Q: What is the target, and where is its site?

A: It is a cytochrome c from Leptospira, possibly one domain of it. The site spans helices and loops, mixing aromatic, aliphatic and charged side chains. Every structure and binding outcome here is predicted, not measured.

Q: The target sequence is: MIETQKEKRFRFLFVFFLLSASSILQNCSLAEDAELKKGREIFEKYCVLCHGSEGLGNGKLANGKNVRPANLQISRLTDEQKYQIITKGGQAVGRSSFMPPWGLEFSQSDLKSLVLYINTLKKQ

The starting binder, a nanobody, is: EVQLVESGGGLVQAGGSLGLSCSASGLIVIFRTMGWYRQAPGKQREFVARILITGNIKYADTVKGRFTISRDNAKNTVYLQMNSLKPEDTAVYYCSSVRSEGPNYWGQGTLVTVSS

The predicted pose of the binder on its target:
Amino acid sequence: MIETQKEKRFRFLFVFFLLSASSILQNCSLAEDAELKKGREIFEKYCVLCHGSEGLGNGKLANGKNVRPANLQISRLTDEQKYQIITKGGQAVGRSSFMPPWGLEFSQSDLKSLVLYINTLKKQ
Amino acid sequence: EVQLVESGGGLVQAGGSLGLSCSASGLIVIFRTMGWYRQAPGKQREFVARILITGNIKYADTVKGRFTISRDNAKNTVYLQMNSLKPEDTAVYYCSSVRSEGPNYWGQGTLVTVSS
């Protein structure tokens, strides 16, 4: 009787633990998907015109002369370096003044989401 | 190199209108927070208007309803339309590009004089 109740409590606690762990994993996945979606929305609305939809640096405003956006697919930059360039603009980090600073436009979390999305472009 | 060049300043009677232009090189105006500031003699430079890359606009309370900021991508130019001018609007007007730390590029300024 006592060992039977201990077994039911253990199995019940184990099932609750598995259900809780599954919910935590789903919530982390949903949060990552939502964050990636935010980064994609910013990129598609504001970055594509220069960088192109695939990040090749071939957007409509790229002219091969003074507007020469980076090819994001082959970037060697760290996430922090990308974040600093996007936040402060290209000239503030010794790069092109045609890469604007976005720090006034979006929150820190939004710009980190943008970096996350940019990293997905390297698949190509 | 970034260069901002203001034009359109001059003498105008109170109640009149004047349009200022700011031509830019070394940046794309629709991909910058652009602003107008002004400095009257003996005073500190003060905020007038700004437009974010996203299109959000802000005005100083003293000019709201009378001044309009806009931009033209094709000409790479920012404008300040000033209506219902008052003698208190007399100042040197500066175009600026703005980042998180504040304005970081300035034009040379254009003088606006509003006579009573």

Numbering each chain sequentially, without an antibody scheme, how do they meet?

A: The binder's CDR1 loop lies against target L49, L61, S97, F98 and W102. CDR2 gathers around target E105, and CDR3 reaches target Q91, P101 and L104. Each binder mutant is compared with the baseline, the best design so far.

Q: L27 in CDR1 grazes target S97 and F98, and Y105 in CDR3 hydrogen-bonds to target Q91. Is L27->N + Y105->D predicted to bind worse than the baseline?

A: Yes, worse, with no reliable placement on the target. Losing the tyrosine's bond may matter, but the edits cannot be separated.

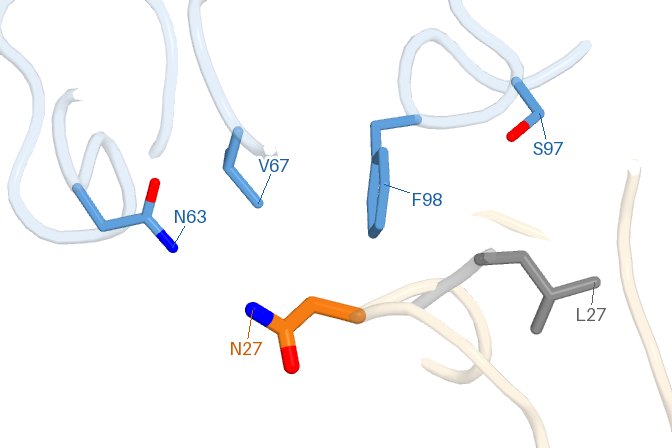
L27->N overlaid on the earlier pose, near target N63, V67, S97 and F98, with the old side chain gray, the new orange and the target blue. Dashes in these pictures mark polar contacts in a single prediction; a bond that most other predictions lack is treated as absent in the text.

Q: F31 in CDR1 rests against target L49, L61, P100 and W102, and L52 in CDR2 against target E105. Is F31->V + L52->D a stronger or weaker predicted binder?

A: Weaker, and its pose is uncertain. Valine may underfill the hydrophobic patch, and aspartate may repel target E105.

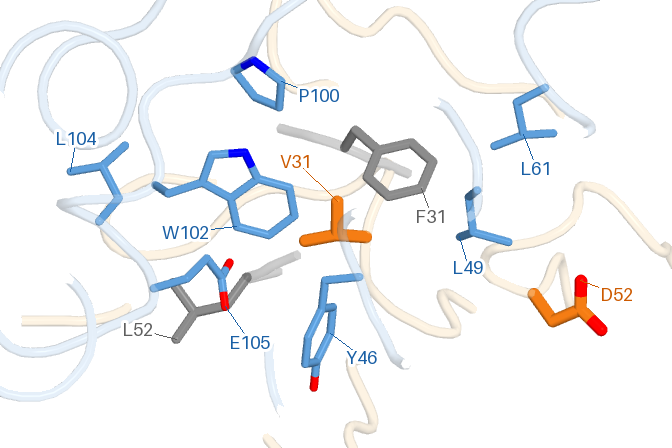
F31->V + L52->D beside target L49, L61, W102 and E105.

Q: V98 in CDR3 touches target L104. Up, down, or flat: predicted binding after V98->P?

A: Up by a lot, making this the baseline. Proline keeps that contact, while binder S100 gains packing and a hydrogen bond at target K88, and a few other contacts shift. Proline's rigid ring may hold CDR3 in a favorable shape.

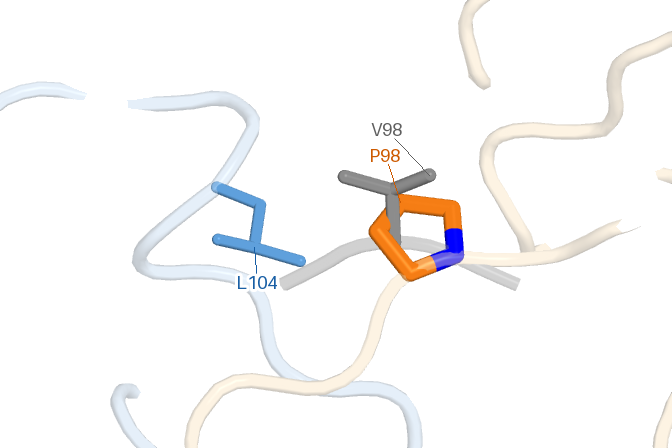
V98->P beside target L104.

Q: L52 leans on target E105, while T54, also in CDR2, now only brushes target Y46 and E105. Tell me whether L52->S + T54->Q gains or loses predicted affinity.

A: It gains affinity, and both edits stay. Q54 hydrogen-bonds to target E105 through backbone and side chain and touches target F106, though binder T33 loses its bond to that glutamate. S52 makes little contact, so glutamine's reach is a plausible cause, but this pair does not isolate it.

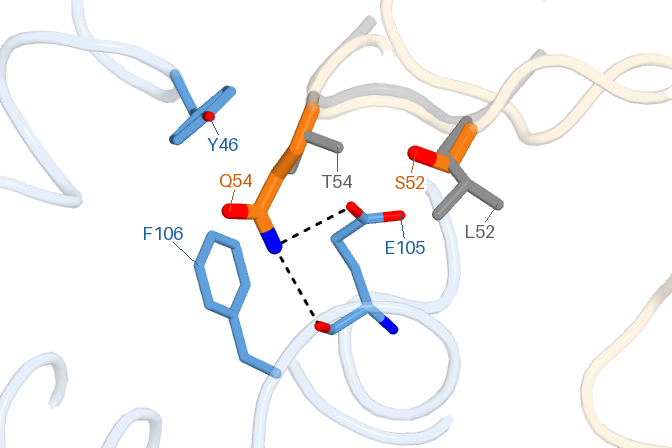
L52->S + T54->Q near target Y46, E105 and F106.

Q: P98 sits against target L104. Is P98->Y expected to bind worse than the baseline?

A: Yes, worse, so proline stays. Tyrosine still touches that leucine, but binder S100 loses its bond to target K88, which fits the idea that proline shapes the loop.

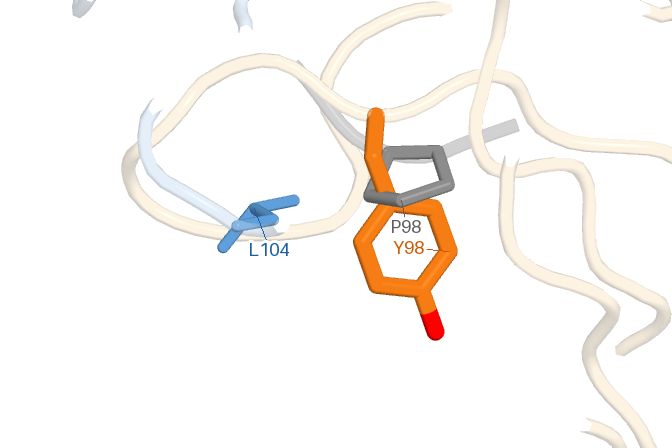
P98->Y beside target L104.

Q: In CDR1, I28 contacts target L61 and F98, and F31 now contacts target Y46, L49 and W102. Is I28->F + F31->L modelled as stronger or weaker?

A: Stronger, and both edits carry forward. F28 adds target C50 and V67 to the old contacts, while L31 keeps only target W102. The loop's aromatic bulk may be better placed at 28.

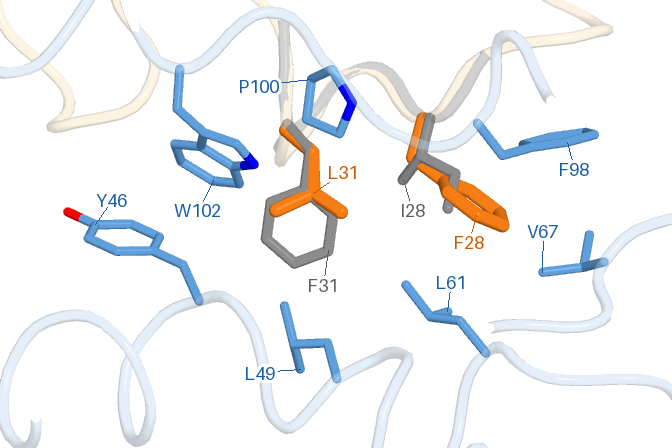
I28->F + F31->L among target L49, L61, V67, F98 and W102.

Q: Q54 hydrogen-bonds to target E105 and lies against target F106. Up, down, or flat: computed binding after Q54->T?

A: Down. Threonine touches target Y46 instead, and the return of binder T33's bond to target E105 does not compensate. The shorter, branched side chain probably fits this spot less well.

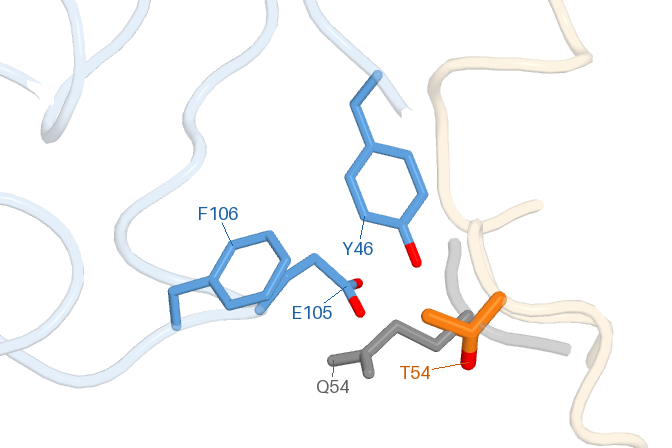
Q54->T near target Y46, E105 and F106.

Q: Q54 holds target E105. In CDR3, R99 skims target Q91 and L104, and S100 bonds to target K88's backbone. Does Q54->T + R99->K + S100->T gain or lose predicted affinity?

A: It loses affinity. K99 remains peripheral, and T100 keeps the bond while adding target P101 and L104. T54 hardly reaches the target, the likeliest cause given that edit's result alone.

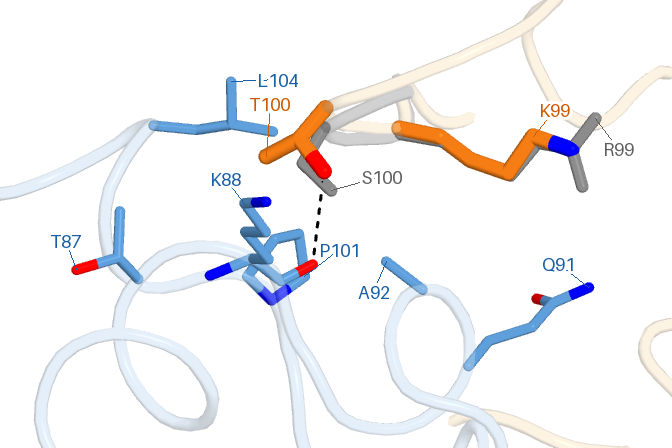
R99->K + S100->T near target K88, Q91, P101 and L104.

Q: E101 in CDR3 forms a salt bridge with target K88, and Q54 bonds to target E105. Is Q54->T + E101->L predicted to bind worse?

A: Yes, worse. Those interactions disappear, leaving T54 on target Y46 and L101 on target A92. Since Q54->T is unfavorable alone, this says little about the leucine.

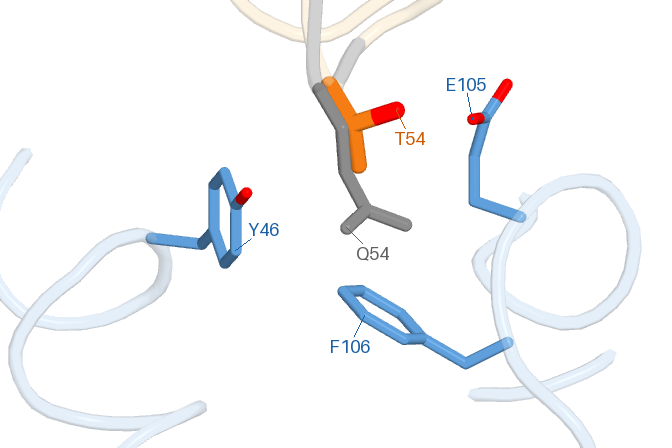
This mutant's Q54->T edit, with target Y46, E105 and F106.

Q: R32 in CDR1 bonds to target S97's backbone and touches target P100 and P101. R99 skims target Q91 and L104, and E101 pairs with target K88. Is R32->S + R99->K + E101->L a stronger or weaker predicted binder?

A: Stronger, so it becomes the baseline. S32 has no consistent contact, K99 meets target Q91, and L101 settles against target T87, K88, G103 and L104. Binder Q54 also gains a bond to target E105's backbone. Leucine's packing may outweigh the salt bridge, though no single edit can take the credit.

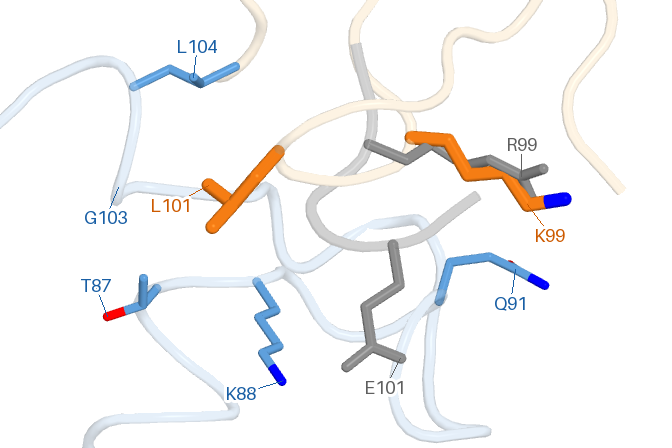
R99->K + E101->L near target T87, K88, Q91, G103 and L104, with the old binder overlaid on the new pose.

Q: F28 covers target C50, L61, V67 and F98; I53 in CDR2 meets target Y46, P100, W102 and E105; and L101 lies by target K88 and L104. Up, down, or flat: predicted binding after F28->G + I53->M + L101->Y?

A: Far down, with no dependable pose. Glycine removes a well-packed ring, and the other replacements may fit poorly.

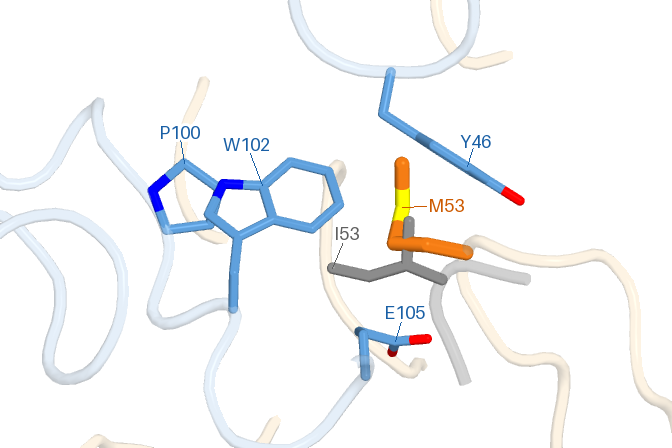
I53->M among target Y46, P100, W102 and E105.

Q: Q54 engages target Y46, E105 and F106, and S100 bonds to target K88. Tell me whether Q54->T + S100->T gains or loses computed affinity.

A: It loses affinity. T54 keeps most contacts this time but misses target E105's backbone, and T100 trades its bond for contact with target A92. Either lost bond could contribute.

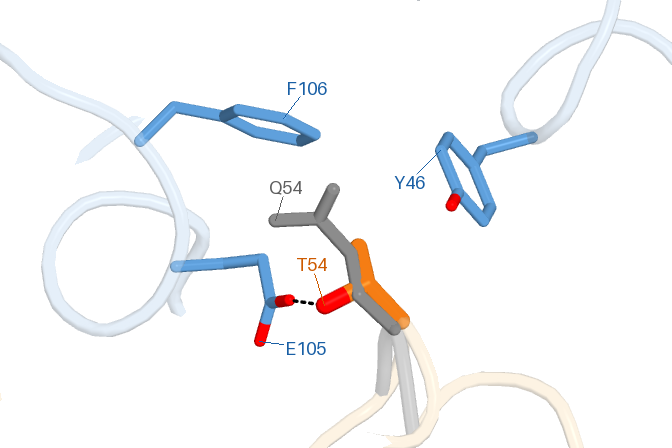
Q54->T alongside target Y46, E105 and F106.

Q: With F28 on target C50, L61, V67 and F98, and S100 bonded to target K88, is F28->I + S100->T expected to bind worse?

A: Yes, worse. T100 keeps the bond, but I28 falls short of target C50 and V67, suggesting that this patch needs the larger ring.

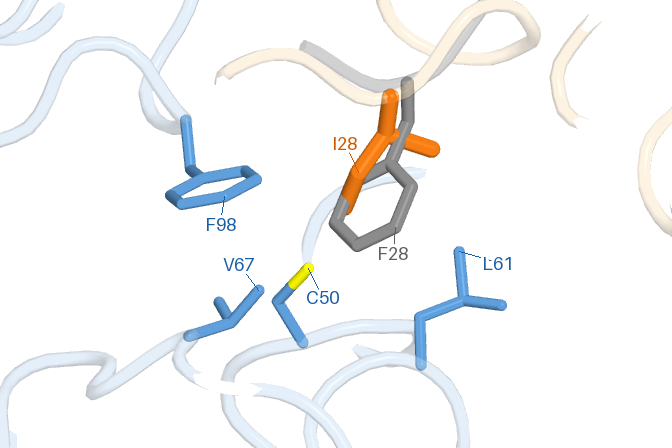
F28->I among target C50, L61, V67 and F98.

Q: G26 in CDR1 bonds through its backbone to target S97, S52 now bonds to target E105, and L101 touches target T87, K88, G103 and L104. Is G26->Q + S52->P + L101->F modelled as stronger or weaker?

A: Much weaker, and it cannot be placed reliably. Proline lacks serine's hydroxyl and the other edits add bulk, but no contacts show which matters.

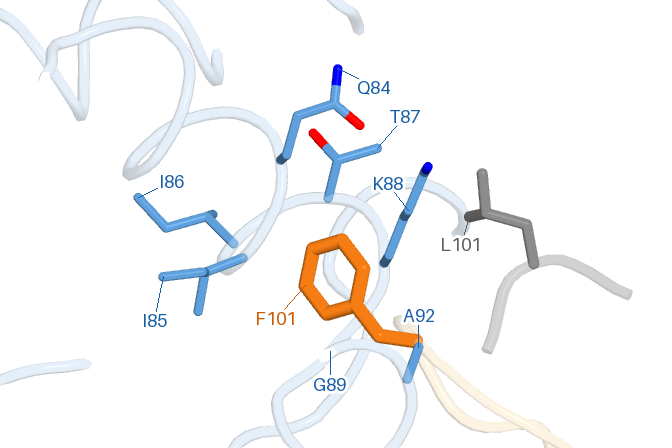
L101->F overlaid on the earlier pose, near target T87, K88 and A92.

Q: Q54 hydrogen-bonds to target E105, and Y105 now only grazes target Q91 and S97. Up, down, or flat: predicted binding after Q54->F + Y105->W?

A: Down. W105 rests against target Q91 and S97, and F54 against target Y46, E105 and F106, but binder positions 53 and 54 lose their hydrogen bonds to that glutamate. Packing and a regained bond from binder T33 apparently cannot replace them.

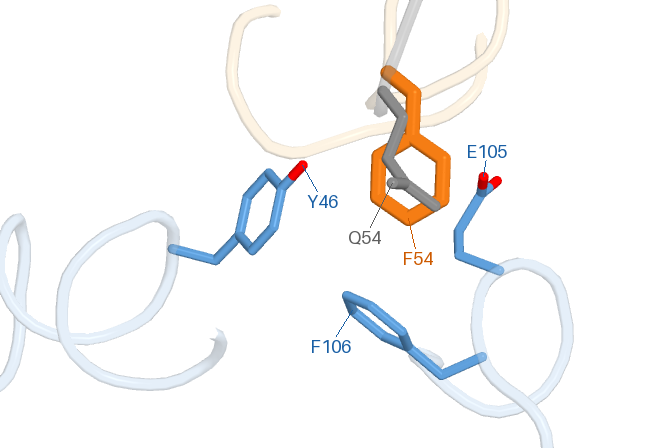
Q54->F beside target Y46, E105 and F106.

Q: G26 bonds to target S97, F28 covers the patch around target V67, and L31 now touches target Y46, L49 and W102. Does G26->L + F28->H + L31->E gain or lose predicted affinity?

A: It loses a great deal, and has no trustworthy pose. Polar histidine and charged glutamate probably suit these hydrophobic surfaces poorly, and replacing glycine may strain the loop.

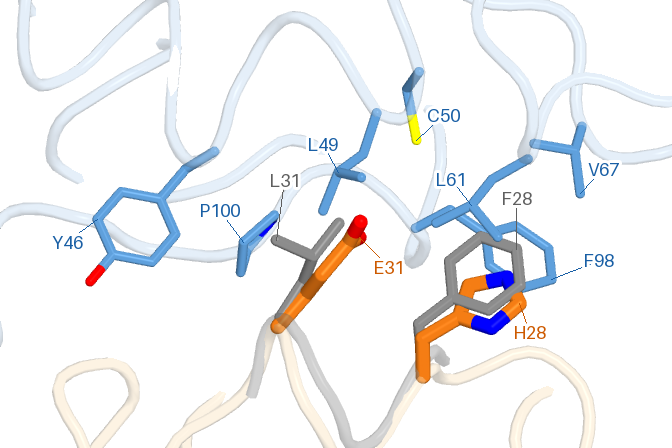
F28->H + L31->E overlaid on the earlier pose, near target Y46, L49, L61, V67 and F98.

Q: G26's backbone bonds to target S97. Is G26->P expected to bind worse than the baseline?

A: Yes, far worse. Proline touches target F98, but the bond to target S97 is gone, and binder L31 slips off target Y46. Proline has no backbone NH and little flexibility, and either could explain the loss.

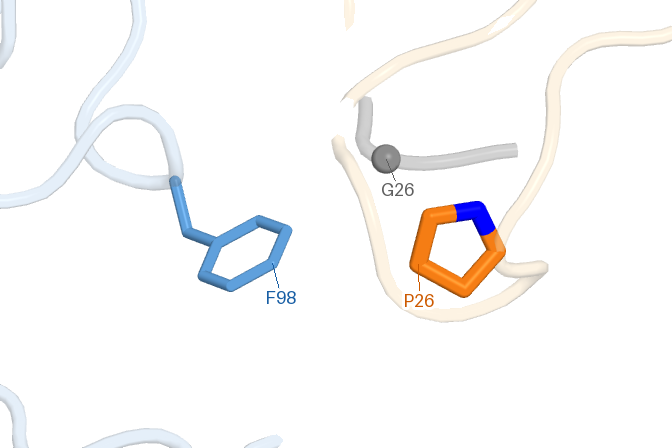
G26->P beside target F98, with the old binder overlaid on the new pose.

Q: Which design is best overall?

A: The one carrying I28->F + F31->L + R32->S + L52->S + T54->Q + V98->P + R99->K + E101->L. It is predicted to bind far better than the start, with a confidently modelled interface.

Its sequence is: EVQLVESGGGLVQAGGSLGLSCSASGLFVILSTMGWYRQAPGKQREFVARISIQGNIKYADTVKGRFTISRDNAKNTVYLQMNSLKPEDTAVYYCSSPKSLGPNYWGQGTLVTVSS

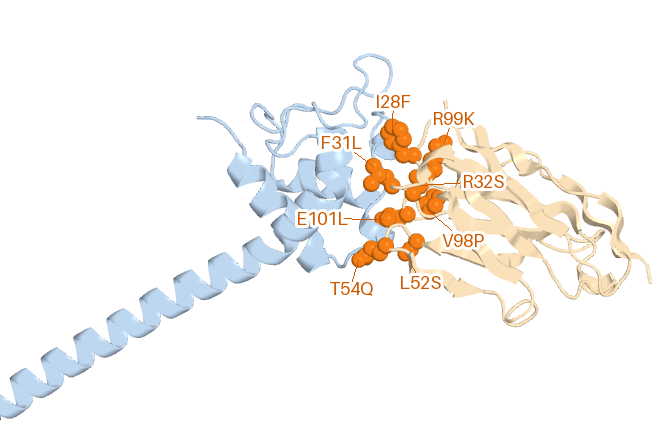
The final complex, with the target pale blue, the binder pale orange and the side chains that differ from the start as orange spheres.

Q: What does this target want from a binder?

A: In CDR1, the predictions favor glycine at 26, bonded to target S97, a hydrophobic ring at 28 over target C50, L61, V67 and F98, and leucine at 31 by target W102. In CDR2, they favor serine at 52, isoleucine at 53 and especially glutamine at 54, all hydrogen-bonded to target E105. In CDR3, they favor rigid proline at 98, serine at 100 on target K88's backbone, and leucine at 101 against target T87, K88, G103 and L104.

They disfavor proline at 26, tyrosine at 98 and threonine at 54. On the weaker evidence of combined edits, they also argue against smaller or polar residues at 28, acids at 31 or 52, and aromatic rings at 54 or 101.